Changing an antibody against a bacterial zinc ribbon protein

The target was a putative zinc ribbon domain-containing protein from bacteria: MHNNTCLACGMPLNDKSDFGMKNEQGSFCKHCITPDQKVKSCEEIFNGGVQFFMTAIPGTEKNFAERIVRKNMNNLPYWKKNKSLCLKGAIATDKEFQEILSKLG

The starting antibody Fv, with heavy and light chains each numbered sequentially: VH: EVQLVQSGAEVKKPGESLKISCKGSGYIFEESRIGWVRQMPGKGLEWMGIIGIKLDYIRYSPSFQGQVTISADKSITTAYLQWSSLKASDTAMYYCARKGGVNGPSVLHWGQGTLVTVSS VL: DIVMTQTPLSSPVTLGQPASISCRSSQSLVNFYVKTKLYWLQQRPGQPPRLLIYEVSNRASGVPDRFSGSGAGTDFTLKISRVEAEDVGVYYCMQSLGSLWTFGGGTKVEIK

All structures and binding outcomes here were computed, not measured.

Design 1. Heavy K99Y + light N31Y replaced a lysine that hydrogen-bonded to the backbone of target Gly105 and an asparagine resting against target Phe52. The predicted outcome for binding was a decline from the starting design. The variant could not be placed reliably on the target, so its contacts offered no explanation.

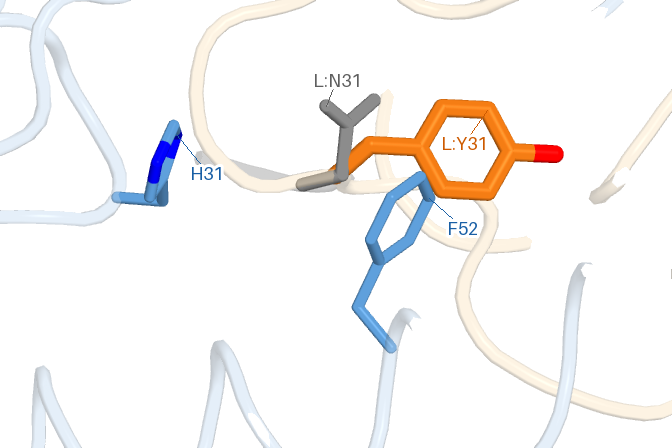
Light N31Y is overlaid on the earlier pose near target His31 and Phe52, with the old side chain gray, the new one orange and target residues blue. Throughout, dashed lines are the polar contacts of just the one model drawn; a bond that most other predictions lack is treated as absent in the text.

Design 2. Light N31V changed only the asparagine beside target Phe52. The variant was predicted to be a worse binder than the current lead, still the starting design. Its placement was also uncertain, but this isolated change suggested that asparagine's shape or polar amide mattered.

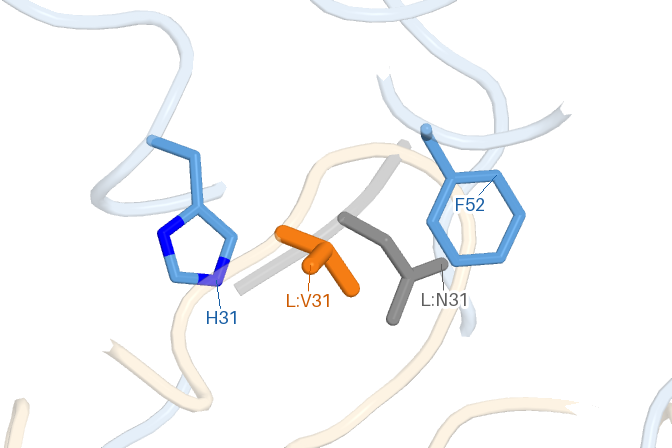
Light N31V is shown with target His31 and Phe52.

Design 3. Light N31R + S96D put charges at the contact with target Phe52 and in place of a serine bonded to the target's Gly105 backbone. The pair decreased predicted affinity. No dependable pose emerged, and neither change could be blamed alone.

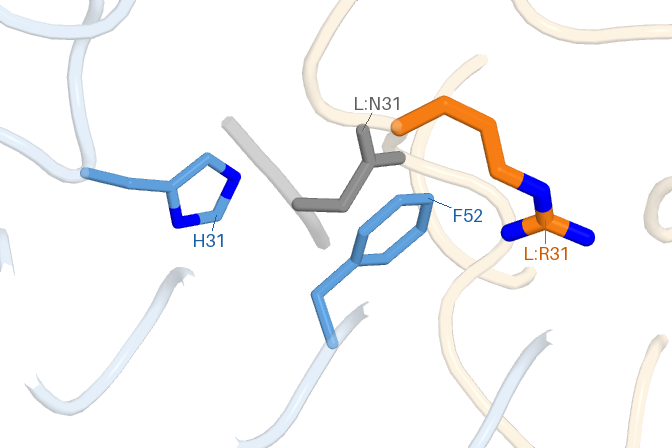
Light N31R is shown with target His31 and Phe52.

Design 4. Light F32P replaced a phenylalanine in the first light-chain loop that touched target Cys9, His31, Gly48 and Gly49. Our model estimated that it greatly boosted binding, and this became the current lead. Proline settled against target Gly10 and Met11. Heavy Arg33 gained a hydrogen bond to the backbone of target Gly105, while heavy Tyr57 met target Ile57 and bonded to the Pro58 backbone. Light-chain contacts with target His31 and Asn14 were lost. The small, rigid ring probably suited this target loop and let both chains seat better.

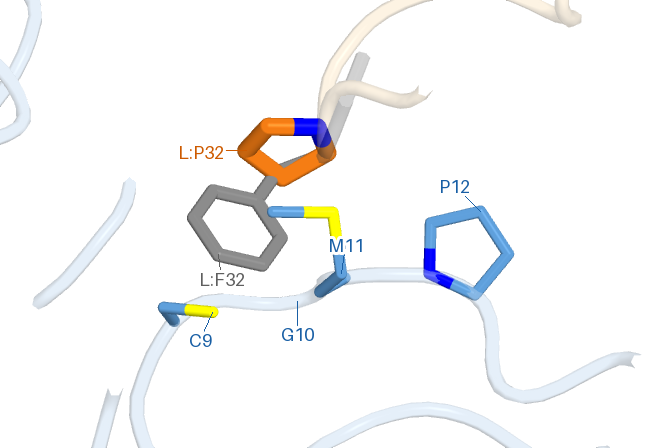
Light F32P is shown with target Cys9, Gly10, Met11 and Pro12, the old binder overlaid on the new pose.

Design 5. Light P32L + S99W replaced the proline beside target Gly10 and Met11 and a serine sharing a backbone hydrogen bond with target Ala56. This form was predicted to grip the target far less tightly. It had no reliable pose, so lost rigidity and added bulk were only possible causes.

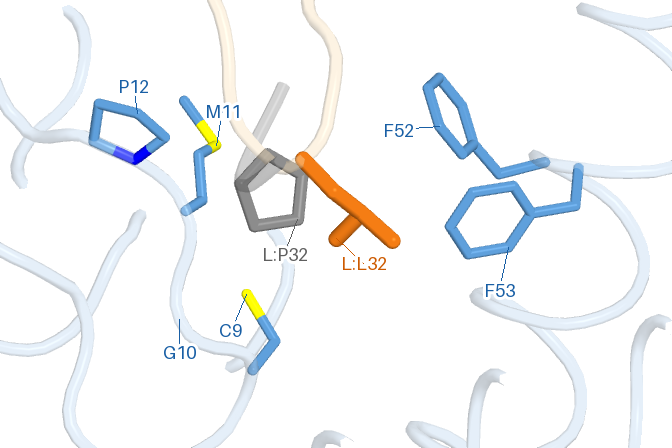
Light P32L is shown with target Cys9 through Pro12, Phe52 and Phe53.

Design 6. Light V30G + G98V altered a valine lying against target Met11 and Pro12 and a glycine grazing target Ala56 and Lys103 through Gly105. According to the prediction, the binder became much worse at holding the target. The pose shifted, with light Gly30 just reaching target His31 and light Val98 meeting target Ala56. Light Lys35 gained a salt bridge to target Asp18, but heavy Tyr57 and Arg59 lost their bonds to target Pro58. Lost nonpolar contact at light 30 or crowding at light 98 could have been responsible.

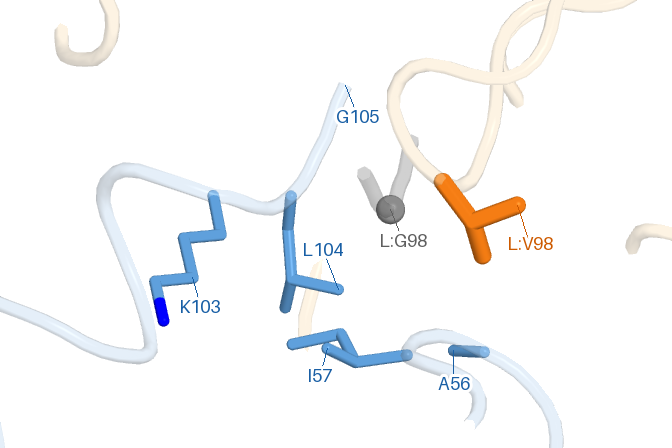
Light G98V is shown with target Ala56, Ile57 and Lys103 through Gly105.

Design 7. Heavy R33K replaced an arginine hydrogen-bonded to the backbone of target Leu104 and Gly105. The predicted outcome was essentially no change, and the current lead stayed. Lysine bonded to the backbone of target Ser102 and Leu104, apparently doing a similar job as another long, positive donor.

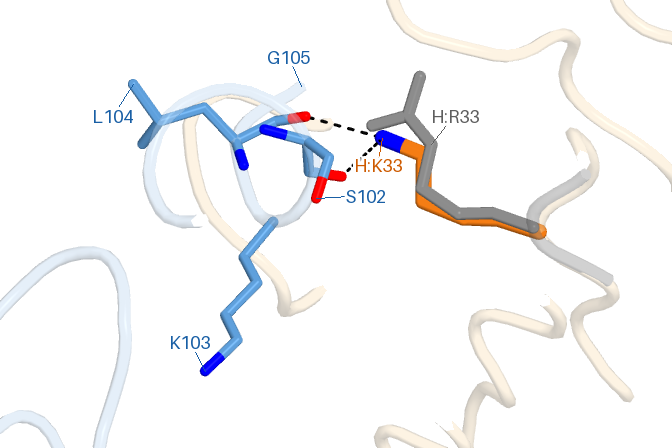
Heavy R33K is shown with target Ser102 through Gly105.

Design 8. Light P32I + Y33I changed the proline at target Gly10 and Met11 and a tyrosine nestled among target Phe52, Phe53, Asn72, Phe97, Leu101 and Leu104. The variant was modelled as a far worse binder than the current lead. In a shifted pose, light Ile32 met target Cys9, Gly49, Phe52 and Phe53, while light Ile33 kept only target Phe53, Asn72 and Phe97. The heavy-chain contacts gained in design 4 vanished. Isoleucine may have filled the tyrosine's site poorly, though losing proline could also have contributed.

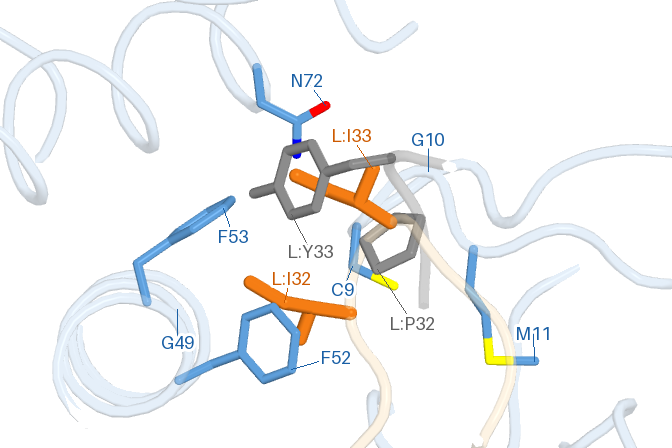
Light P32I + Y33I is shown with target Cys9 through Met11, Gly49, Phe52, Phe53 and Asn72.

Design 9. Light Y33K changed only the tyrosine in that largely hydrophobic target patch. It sharply decreased predicted affinity. The binder adopted a different pose, with the lysine against target Glu99. The patch probably favored an aromatic ring over a charge that would be costly to bury.

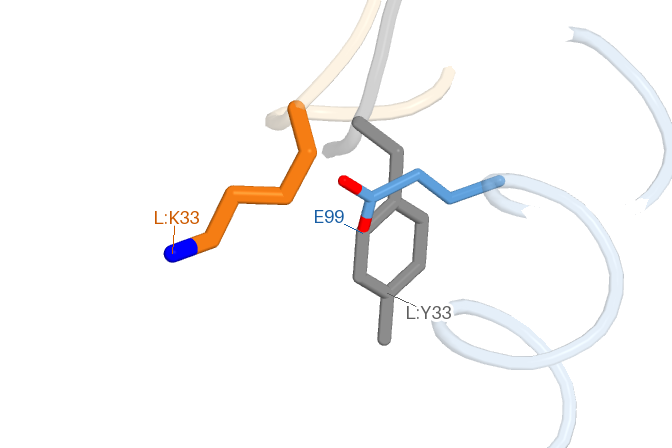
Light Y33K is shown with target Glu99, the old binder overlaid on the new pose.

Design 10. Heavy G52L + light S96F replaced a glycine with no consistent target contact and a serine hydrogen-bonded to target Gly105. Our model estimated that the pair boosted binding, and both changes joined the current lead. Leucine lay against target Ser102 and Lys103, while phenylalanine only brushed target Leu104 and Gly105. Heavy Arg59 and light Gly98 gained bonds to the target backbone, heavy Arg33 and Tyr57 gave some up, and light Val34 reached target Leu101. Leucine plausibly filled empty space beside the helix, but neither change was tested alone.

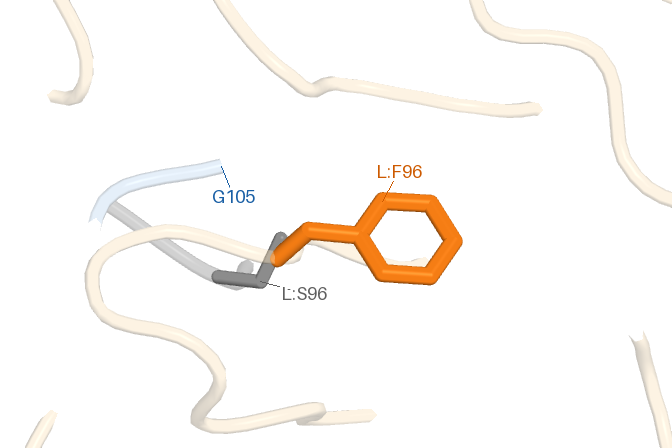
Light S96F is shown with target Gly105.

Design 11. Heavy R33N + light P32M replaced the arginine, now bonded to the backbone of target Ser102 and Gly105, and the proline against target Cys9, Gly10 and Met11. This form was expected to grip less tightly. Methionine kept proline's partners, but asparagine made no lasting contact. Its shorter reach, or a looser light-chain loop, may have explained the decline.

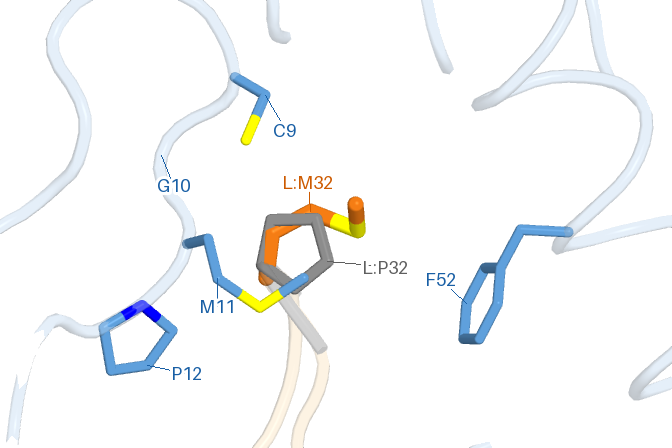
Light P32M is shown with target Cys9 through Pro12 and Phe52.

Design 12. Heavy R33E + L55I changed the same backbone-bonding arginine and a leucine touching target Glu99 and Lys103. According to the prediction, the binder became worse at holding the target. Isoleucine retained leucine's contacts, whereas glutamate only skimmed target Ser102. A likely cost was that glutamate's charged side chain could not donate hydrogen bonds to backbone oxygens.

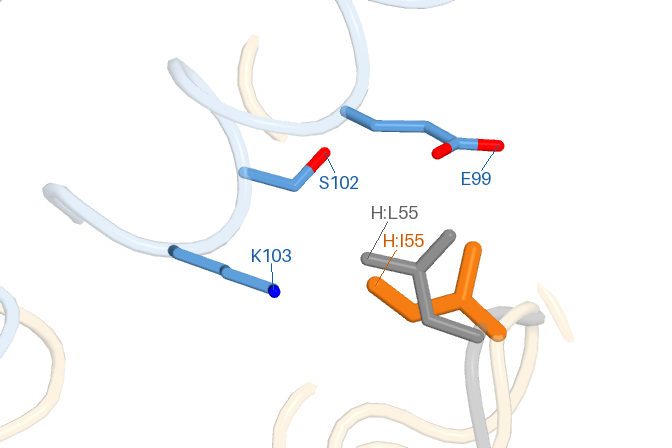
Heavy L55I is shown with target Glu99, Ser102 and Lys103.

Design 13. Heavy K99H + light P32H replaced the lysine bonded to target Gly105 and the proline against target Cys9 through Met11. The predicted outcome was a steep decline. Heavy His99 scarcely reached target Gly105, and light His32 lay against target Cys9 and His31. Heavy Arg33 also lost its bond to target Gly105, and light Val30 left target Pro12, suggesting that both regions had loosened.

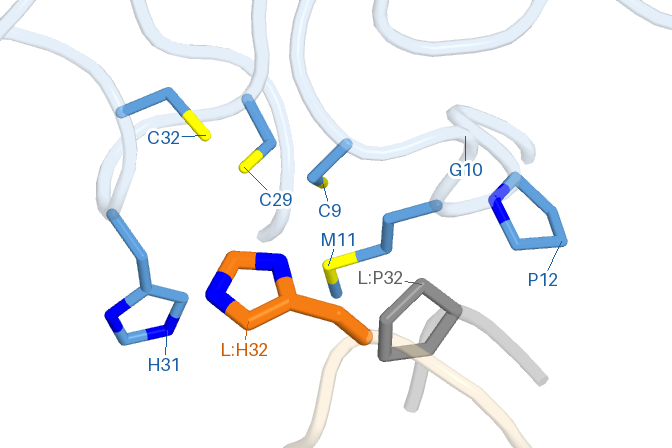
Light P32H is shown with target Cys9 through Pro12, Cys29, His31 and Cys32.

Design 14. Heavy L55T + light N31I altered the leucine beside target Glu99 and Lys103 and the asparagine beside target Phe52. The variant was predicted to be a far worse binder than the current lead. No trustworthy pose was available to explain this, as with every other replacement of light Asn31.

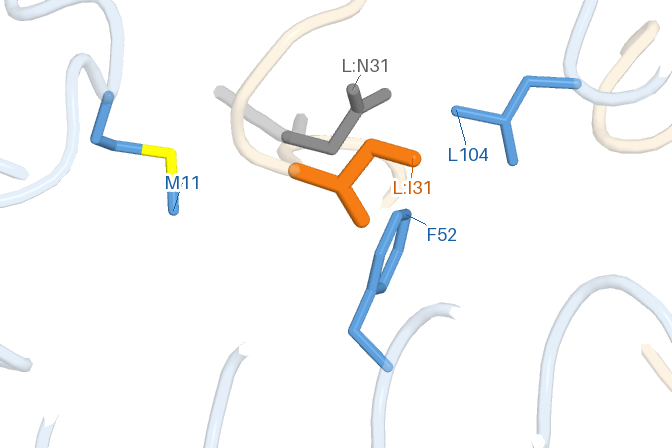
Light N31I is overlaid on the earlier pose near target Met11, Phe52 and Leu104.

Design 15. Heavy L52E + K99S replaced the leucine against target Ser102 and Lys103 and the lysine bonded to target Gly105. Together they greatly decreased computed affinity. Glutamate made only glancing contact with target Lys103, forming no salt bridge, and serine had no stable partner. Light Lys37 gained a bond to target Gly105 as heavy Arg33 lost its own. Reduced nonpolar contact and serine's short reach were both plausible causes.

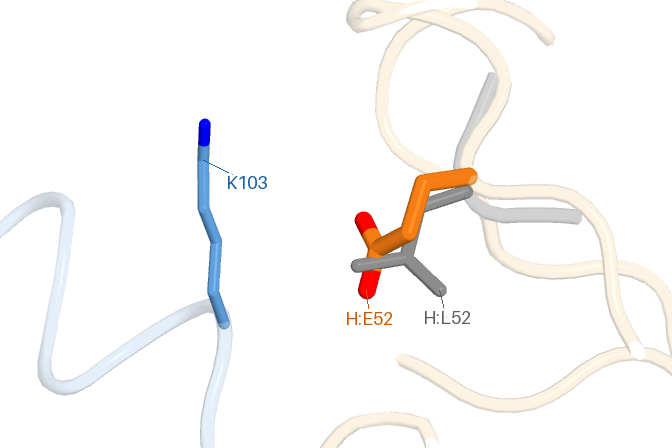
Heavy L52E is shown with target Lys103, the old binder overlaid on the new pose.

Design 16. Heavy R33H + L55Y changed the arginine bonded to target Ser102 and Gly105 and the leucine touching target Glu99 and Lys103. Our model estimated that the pair boosted binding, making this the current lead. Both rings rested against target Ser102, and tyrosine also met target Glu99. Heavy Asn103 gained a hydrogen bond to target Gln98, while light Val34 and Phe96 closed against target Gly105. A snugger fit along the helix may have outweighed arginine's lost bonds, though the credit belonged to the pair.

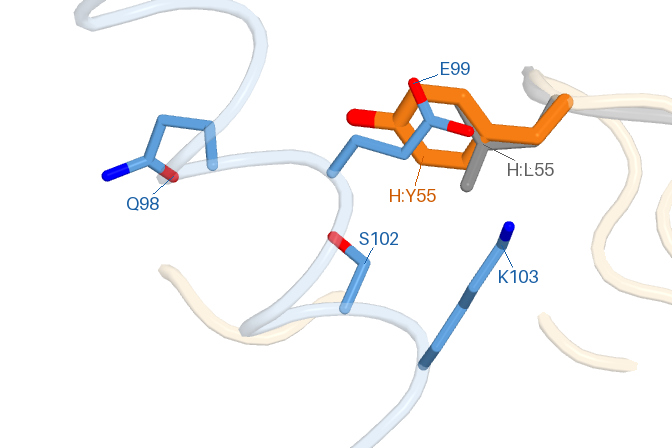
Heavy L55Y is shown with target Gln98, Glu99, Ser102 and Lys103.

Design 17. Heavy Y57W + light G98E replaced a tyrosine against target Lys103 and a glycine sharing a backbone hydrogen bond with target Leu104. This form was predicted to grip far less tightly. Both interactions survived, and glutamate added contact with target Ala56, so the contacts did not explain the drop. As in design 6, light 98 may have accommodated a side chain poorly.

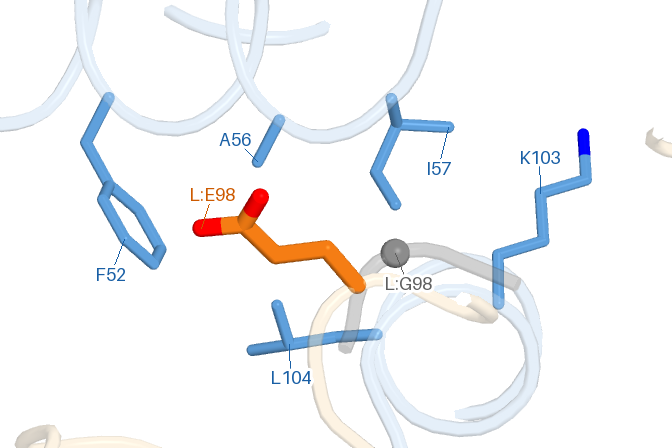
Light G98E is shown with target Phe52, Ala56, Ile57, Lys103 and Leu104.

Design 16 was the best overall and was predicted to bind far better than the start, with a confidently modelled interface. It carried heavy R33H + G52L + L55Y and light F32P + S96F.

Its sequence: VH: EVQLVQSGAEVKKPGESLKISCKGSGYIFEESHIGWVRQMPGKGLEWMGIILIKYDYIRYSPSFQGQVTISADKSITTAYLQWSSLKASDTAMYYCARKGGVNGPSVLHWGQGTLVTVSS VL: DIVMTQTPLSSPVTLGQPASISCRSSQSLVNPYVKTKLYWLQQRPGQPPRLLIYEVSNRASGVPDRFSGSGAGTDFTLKISRVEAEDVGVYYCMQFLGSLWTFGGGTKVEIK

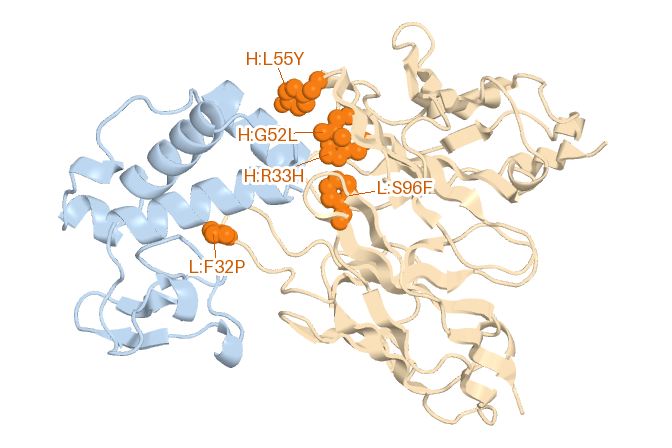
The final complex shows the target in pale blue and the binder in pale orange, with side chains that differ from the start as orange spheres.

On the light chain, the predictions favored a compact proline at 32 against target Cys9 through Met11, an aromatic tyrosine at 33 in the hydrophobic patch around target Phe53 and Phe97, and asparagine at 31 beside target Phe52. Single changes supported each of these preferences.

Along the target's last helix, the evidence came mostly from paired changes. It favored leucine at heavy 52 with phenylalanine at light 96, and histidine at heavy 33 with tyrosine at heavy 55. It also favored keeping a long donor, heavy Lys99, for the backbone of target Gly105. The predictions argued against burying a charge at light 33 or replacing light Asn31 or Pro32. With less certainty, they also disfavored a side chain at light 98, glutamate at heavy 52, and asparagine or glutamate at heavy 33.